A tryptophan, the bulkiest of the amino acids, marks this site on a eukaryotic UBC core domain-containing protein. It sits on a strand whose backbone is open to hydrogen bonding, beside a helix bearing several greasy side chains. The binder is a nanobody, numbered sequentially along its chain. All structures and binding effects here are computed, not measured.

Target sequence: MRHWTGTIIGPPNTVHDGRIYTLKIYCDENYPNKPPQVRFETRVAMNGVSDTGVVDLQRFPLLASWNREDTMEKVLVVLRREMASPANRKLPQPQEGTIY

Starting nanobody: EVQLVESGGGLVQPGGSLRLSCAASGFTISTYFMAWFRQAPGKEREGVSGIIISNNFRYYADSVKGRFTISSDNAKNTVYLQMNSLRPEDTAVYYCARLYVYQGVVLYNDDYIYWGKGTLVTVSS

Predicted starting complex, target first:
Amino acid sequence: MRHWTGTIIGPPNTVHDGRIYTLKIYCDENYPNKPPQVRFETRVAMNGVSDTGVVDLQRFPLLASWNREDTMEKVLVVLRREMASPANRKLPQPQEGTIY
Amino acid sequence: EVQLVESGGGLVQPGGSLRLSCAASGFTISTYFMAWFRQAPGKEREGVSGIIISNNFRYYADSVKGRFTISSDNAKNTVYLQMNSLRPEDTAVYYCARLYVYQGVVLYNDDYIYWGKGTLVTVSS
């Protein structure tokens, strides 16, 4: 099985508060030795996420030096934490619930 | 043994209402993310609404906000979905699911989640 669904509950006290984000996570045979491929389905504006929803793990310090002990769950937790960072917490967002 | 039993589906005219129930056994609903999903013919299963009872969090998909209300009765270990102002596009099989939430995130695939058998809702125009 190589496809997983991730859900992020928007952090409180941010522009993401009250929103739910759905992500698709793809793992090939190299996982967990190499990081998964991650894409938002729910539109989001945040640093490290492209205008097509693709997540660049190299843009996140805790994920950039991928370790075989890292997990898909950690990816989601790190992304959620970054939504609350100063660069992202007030960043204007697409209409809630829209998808790519 | 964990079980989720949905009920309350049926045929209803547009603008009508239905109340779905998800009776849970084998675990306590108050410690999980309990959710409703739906699947229309030929479409992928999609999230509709969810509740984390322990922190009073409630989620609604944009397509159902203002029309659907999720609630629970902890004494009956049951989650409800009140569906008002129903539209033909709400026609689907509705499934109850139990999901584990960790630090505000959920990770799953369909083979991994325990689903009920579903209850059919048909909204005929």
């Amino acid at each position: 099985m190589r496809h997983w669904t991730g859900t992020i509950i928007g952090p409180p006290n941010t522009v993401h508060d009250g929103r739910i984000y759905t992500l698709k996570i793809y793992c090939d045979e190299n996982y967990p030795n190499k990081p998964p491929q991650v894409r938002f389905e729910t539109r989001v504006a945040m640093n490290g996420v492209s205008d097509t929803g693709v997540v660049d793990l190299q843009r996140f310090p805790l994920l950039a030096s991928w370790n075989r002990e890292d997990t898909m769950e950690k990816v989601l937790v790190v992304l959620r934490r970054e939504m609350a960072s100063p660069a992202n917490r007030k960043l204007p967002q697409p209409q809630e619930g829209t998808i790519y | 043994e964990v079980q989720l039993v949905e009920s309350g589906g049926g045929l209803v005219q547009p603008g009508g209402s239905l109340r779905l129930s998800c009776a849970a056994s084998g675990f306590t609903i108050s410690t999980y993310f309990m959710a409703w999903f739906r699947q229309a013919p030929g479409k992928e299963r999609e999230g509709v609404s969810g509740i984390i009872i322990s922190n009073n969090f409630r989620y609604y998909a944009d397509s159902v906000k203002g029309r659907f209300t999720i609630s629970s009765d902890n004494a009956k270990n049951t989650v409800y979905l009140q569906m008002n102002s129903l539209r033909p596009e709400d026609t689907a099989v509705y499934y109850c699911a139990r999901l584990y939430v960790y630090q505000g995130v959920v990770l799953y695939n369909d083979d991994y989640i325990y689903w009920g058998k579903g209850t059919l809702v048909t909204v005929s125009s």

The nanobody's CDR3 loop pairs backbone to backbone with target Thr5, Thr7 and Ile9, and sets side chains against target Trp4 and the helix from Met72 to Arg80. CDR2 covers target Ile9 and Ile20, while framework Lys65 forms a salt bridge with target Glu96. Every swap is in the nanobody, and each trial is made on, and compared with, the template: the best design so far.

Trial 1: What happens with proline in place of Phe57 and tryptophan in place of Asp111?

Result: The design comes out behind in the prediction. In CDR2, Phe57 covers target Ile9 and Ile20, whereas proline only grazes Ile20. Position 111 in CDR3 has no lasting contact either way. Lost hydrophobic cover or a stiffened backbone may contribute.

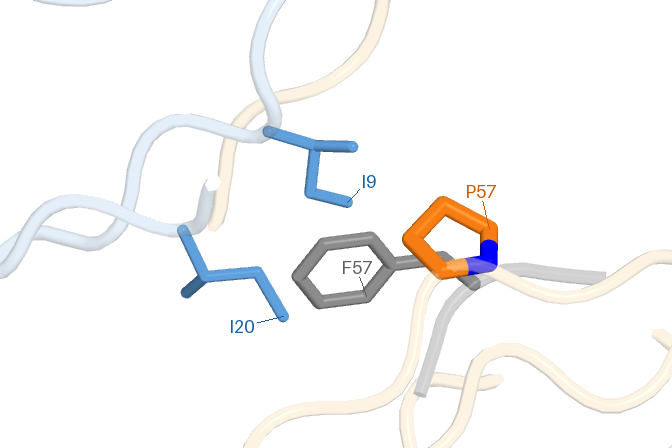
Proline in place of Phe57 near target Ile9 and Ile20, with the old binder overlaid on the new pose (old side chain gray, new orange, target residues blue). These views use one predicted model apiece and draw its polar contacts as dashes; the text counts only contacts that most of the models share.

Trial 2: How does threonine fare in place of both Tyr59 and Asn109?

Result: This is a poorer predicted binder. In the template, CDR2's Tyr59 rests against target Ile20 and CDR3's Asn109 against target Trp4. The variant cannot be placed reliably, so its contacts offer no explanation.

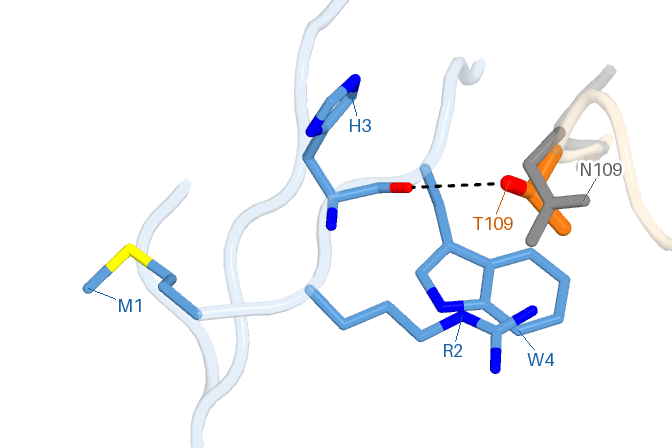
Threonine in place of Asn109, with target Met1, Arg2, His3 and Trp4.

Trial 3: What about leucine in place of Ile29 and isoleucine in place of Val106?

Result: The pair comes out ahead in the prediction and enters the template. Ile106 keeps the backbone hydrogen bond to target Thr7 and adds side-chain contact with it. Isoleucine suits strands as valine does but reaches farther, which may help. Position 29 in CDR1 stays off the target, though an indirect effect is possible.

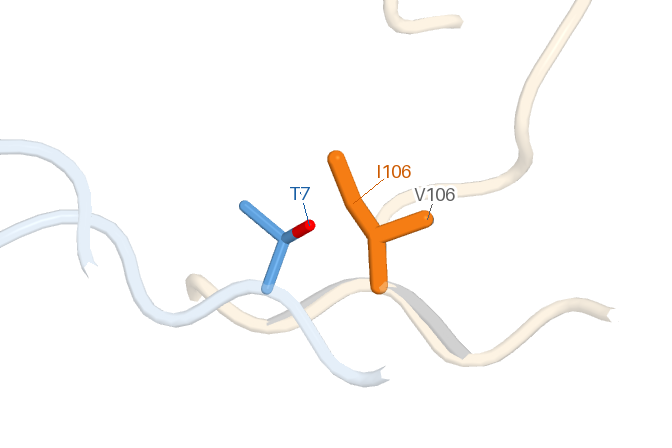
Isoleucine in place of Val106, beside target Thr7.

Trial 4: What follows from aspartate in place of Phe57 and valine in place of Asp111?

Result: Predicted binding is about level, and the template stays. Aspartate gives up the ring's contacts with target Ile9, Gly18 and Ile20. However, Val111 reaches target Met1 and the nanobody's Tyr59 picks up target Ile9, perhaps compensating.

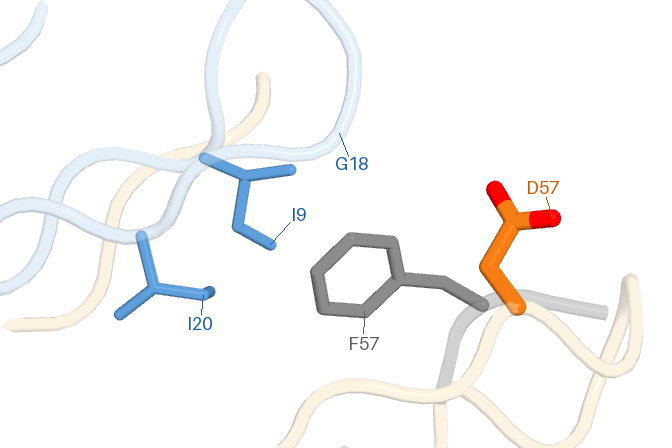
Aspartate in place of Phe57, with target Ile9, Gly18 and Ile20.

Trial 5: How do proline in place of Tyr100 and threonine in place of Tyr108 perform?

Result: The prediction puts them behind. Thr108 keeps the backbone bond to target Thr5 but loses the ring's contact with it. Position 100 has no regular target contact, although proline could distort CDR3 from there.

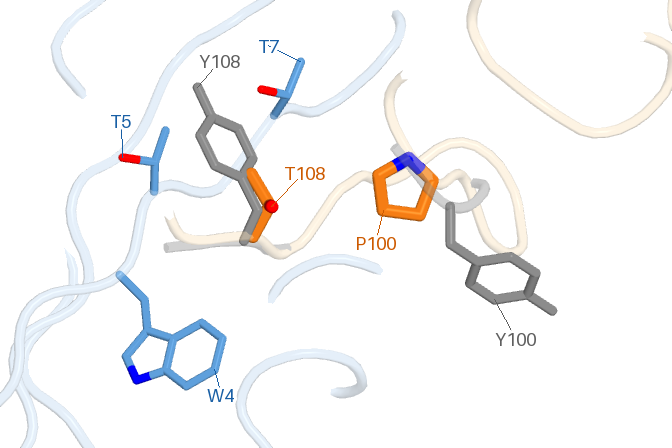
Threonine in place of Tyr108 and proline in place of Tyr100, with target Trp4, Thr5 and Thr7.

Trial 6: And leucine in place of Asn55, with threonine in place of Tyr108?

Result: This is a better predicted binder, and both swaps carry forward. Thr108 again keeps only the backbone bond to target Thr5, and CDR2 position 55 makes no consistent contact, so the contacts leave the gain unexplained. The contrast with trial 5 suggests that proline was the liability there.

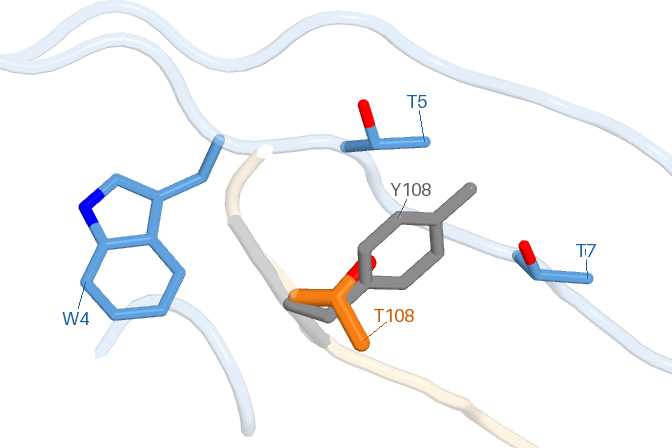
Threonine in place of Tyr108, with target Trp4, Thr5 and Thr7.

Trial 7: What comes of valine in place of Ile52 and threonine in place of Tyr112?

Result: The design moves ahead in the prediction and becomes the template. Both smaller side chains draw back, Val52 in CDR2 from target Ile9 and Thr112 in CDR3 from target Trp4. Lighter contact does not explain the gain, but suggests that bulk is dispensable here.

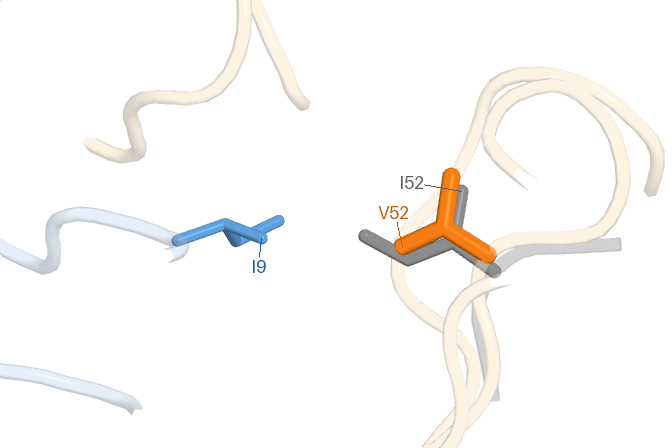
Valine in place of Ile52, near target Ile9.

Trial 8: What about leucine in place of Tyr102 and glutamate in place of Thr108?

Result: They make a poorer predicted binder. Tyr102 lies against Glu73 and Val77 of the target helix, which leucine only brushes. In the current template, Thr108's side chain also hydrogen-bonds to the backbone of target Thr5. Glutamate touches Thr5 and keeps the strand pairing but lacks that extra bond. Either loss could matter.

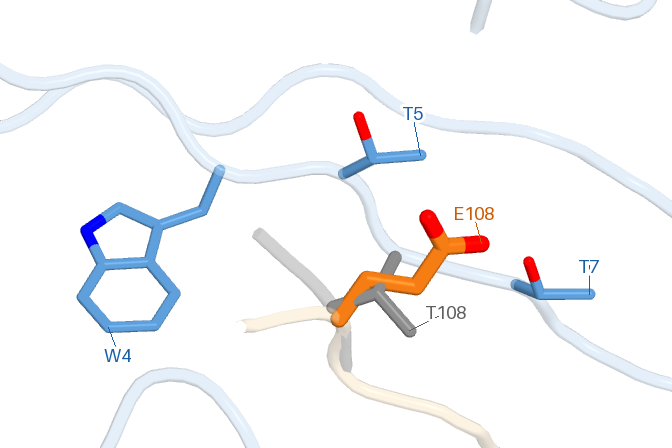
Glutamate in place of Thr108, with target Trp4, Thr5 and Thr7.

Trial 9: How do tyrosine in place of Phe57 and isoleucine in place of Leu107 compare?

Result: The variant falls behind in the prediction. Tyr57 keeps target Ile9 and Gly18 but loses Arg19 and Ile20. Leu107 nestles between strand and helix, among target Trp4, Met72 and Leu76; isoleucine adds Ile25 and Glu73. Touching more residues need not mean fitting better.

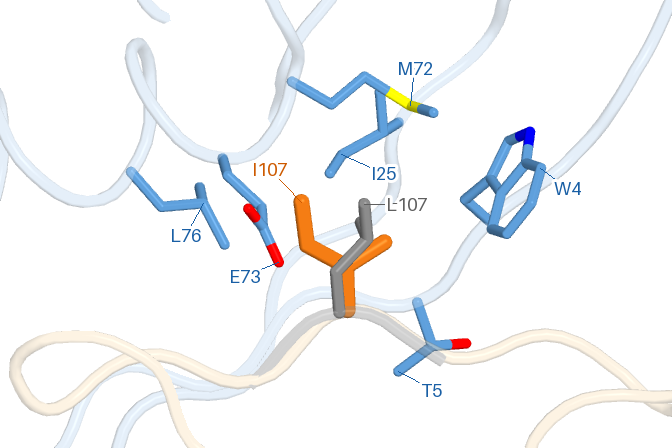
Isoleucine in place of Leu107, among target Trp4, Thr5, Ile25, Met72, Glu73 and Leu76.

Trial 10: What happens with tryptophan in place of Val105 and arginine in place of Asn109?

Result: This is a far poorer predicted binder. Val105 fits among target Ile8, Leu76, Val77 and Arg80. Tryptophan trades Arg80 for Glu73, and the nanobody's Tyr102 and Gln103 lose the helix, although its Gly104 gains a hydrogen bond to target Arg80. Arg109 still meets target Trp4 but brings positive charge near target Arg2. Crowding and repulsion are both plausible.

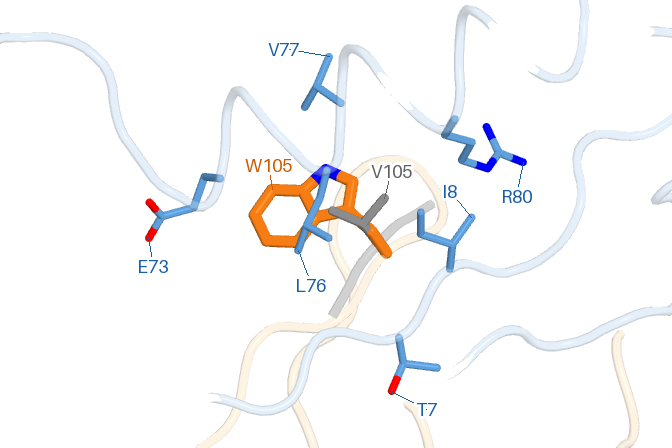
Tryptophan in place of Val105, with target Thr7, Ile8, Glu73, Leu76, Val77 and Arg80.

Trial 11: What of tyrosine in place of Phe33 and phenylalanine in place of Tyr102?

Result: The prediction is essentially unchanged, as is the template. In CDR1, Phe33 contacts target Ile9 and Ile20, while tyrosine just skims Ile20. Phe102 preserves contact with target Glu73 and Val77, suggesting that the ring matters more than its hydroxyl.

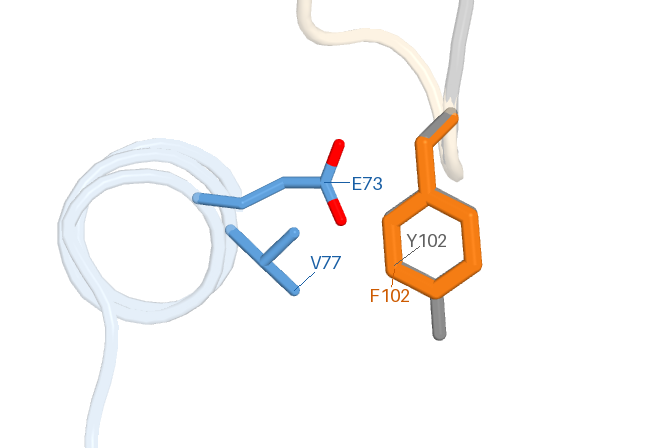
Phenylalanine in place of Tyr102, beside target Glu73 and Val77.

Trial 12: How do tyrosine in place of Leu107 and histidine in place of Thr108 fare?

Result: Together they come out behind in the prediction. Tyr107 retains leucine's partners and hydrogen-bonds to target Glu73. The nanobody's Gln103 gains a bond to target Arg80, and its Thr112 settles against target Trp4. His108 touches target Thr5 but forfeits threonine's side-chain bond. That loss, or a large polar ring in a greasy pocket, may outweigh the additions.

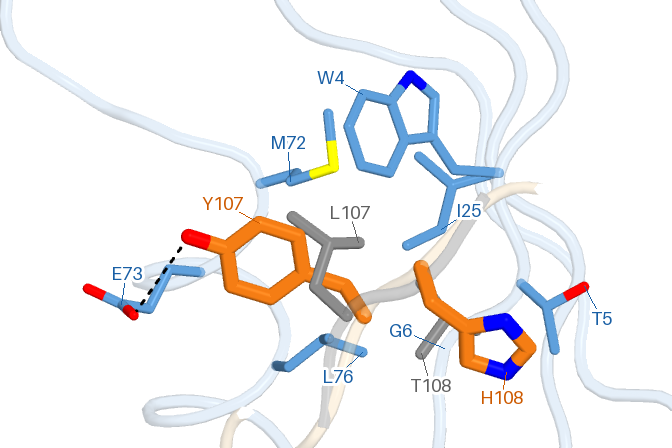
Tyrosine in place of Leu107 and histidine in place of Thr108, with target Trp4, Thr5, Gly6, Ile25, Met72, Glu73 and Leu76.

Trial 13: What about asparagine in place of Val52 and serine in place of Leu55?

Result: The outcome is a poorer predicted binder. Both template residues lightly touch target Ile9; asparagine still does, but serine does not. Although the nanobody's Thr112 gains contact with target Trp4, polar groups may be worse neighbours for Ile9.

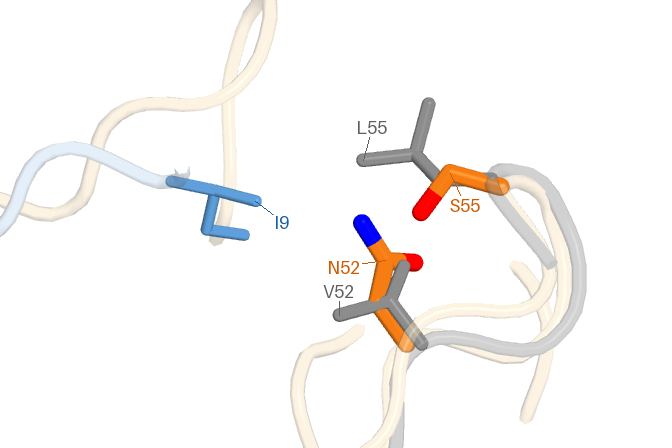
Asparagine in place of Val52 and serine in place of Leu55, near target Ile9.

Trial 14: What follows from aspartate in place of Tyr102 and leucine in place of Gly104?

Result: The design lands far behind in the prediction. No dependable pose emerges, so explanations are tentative. Aspartate could repel target Glu73, where the ring lay, and leucine could strain the loop where Gly104 bonds to the backbone of target Ile9.

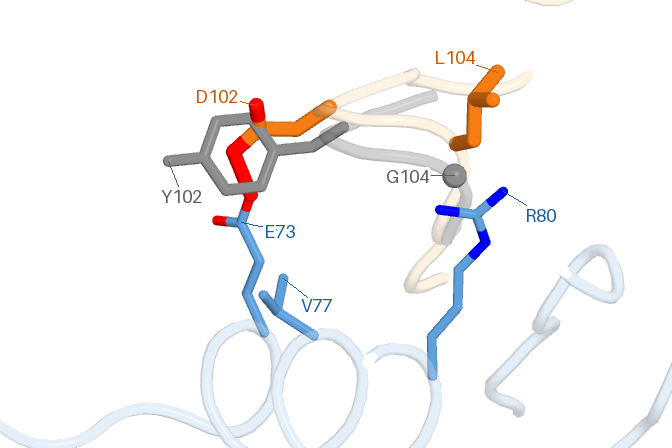
Leucine in place of Gly104 and aspartate in place of Tyr102, with target Glu73, Val77 and Arg80.

Trial 15: How do tryptophan in place of Phe33 and tyrosine in place of Phe57 perform?

Result: This combination is a poorer predicted binder. Trp33 maintains contact with target Ile9 and Ile20, while Tyr57 again loses target Arg19 and Ile20. The repeat casts suspicion on tyrosine, though it is never tested alone.

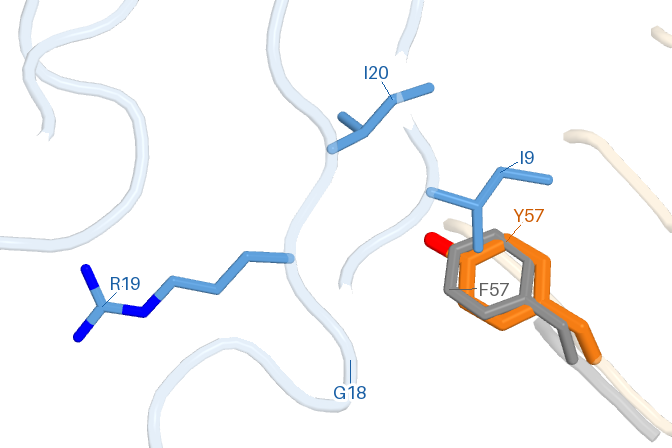
Tyrosine in place of Phe57, with target Ile9, Gly18, Arg19 and Ile20.

Trial 16: And glycine in place of Phe33, with isoleucine in place of Asn109?

Result: In the prediction, the variant comes out behind. Glycine has no side chain to reach target Ile9 and Ile20. Ile109 still meets target Trp4, but the nanobody's Thr108 loses its side-chain bond to target Thr5. Both losses may count.

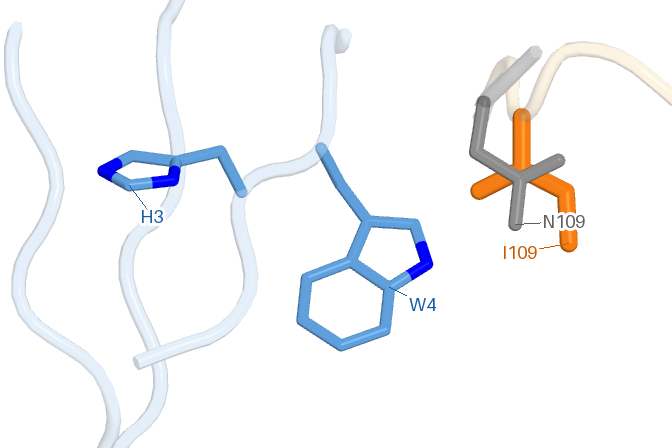
Isoleucine in place of Asn109, beside target His3 and Trp4.

Trial 17: What comes of methionine in place of Phe57 and valine in place of Leu107?

Result: These give a far poorer predicted binder. Met57 keeps only target Ile9, and Val107 adds target Ile25 and Glu73, as isoleucine did. The nanobody's Gln103 loses target Val77, and its Thr108 loses the side-chain bond to target Thr5. A shorter side chain in the pocket may shift CDR3.

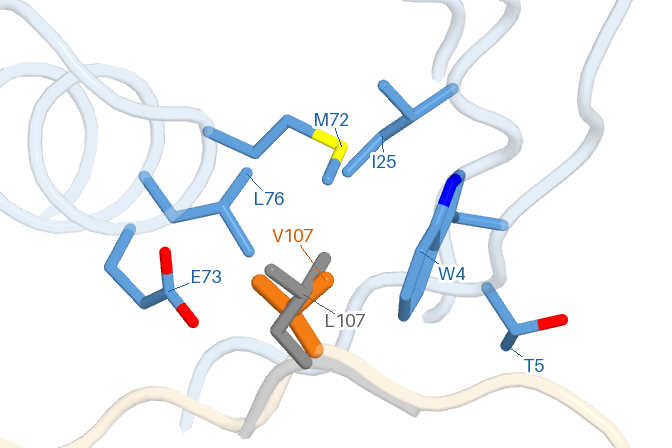
Valine in place of Leu107, among target Trp4, Thr5, Ile25, Met72, Glu73 and Leu76.

The best design is the template from trial 7, carrying Leu29, Val52, Leu55, Ile106, Thr108 and Thr112. It is a far better predicted binder than the start, with a confidently modelled interface.

Final nanobody: EVQLVESGGGLVQPGGSLRLSCAASGFTLSTYFMAWFRQAPGKEREGVSGIVISLNFRYYADSVKGRFTISSDNAKNTVYLQMNSLRPEDTAVYYCARLYVYQGVILTNDDTIYWGKGTLVTVSS

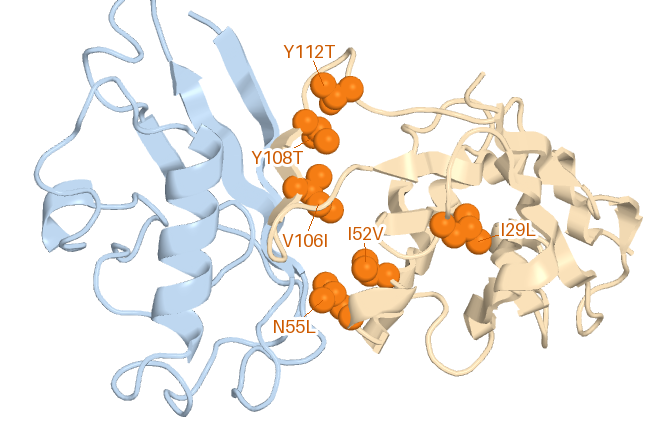
The final complex, with the target pale blue, the nanobody pale orange and side chains that differ from the start as orange spheres.

Because swaps come in pairs, preferences at single positions remain inferences. The predictions favor a CDR3 that pairs with the target strand: Gly104 opposite target Ile9, isoleucine at 106 opposite target Thr7, and threonine at 108 bonding to target Thr5. Toward the target helix, they favor compact valine at nanobody position 105, leucine at 107 and an aromatic ring at 102, with Asn109 beside target Trp4.

Around target Ile9 and Ile20, the favored design keeps Phe33, Phe57 and Tyr59, with aliphatic residues at 52 and 55, although one variant loses the ring at 57 without a net predicted cost. Its Lys65 retains the salt bridge to target Glu96. The predictions argue against proline at 57 or 100, bulk at 104 or 105, reshaping Leu107, and like charges near target Arg2 or Glu73.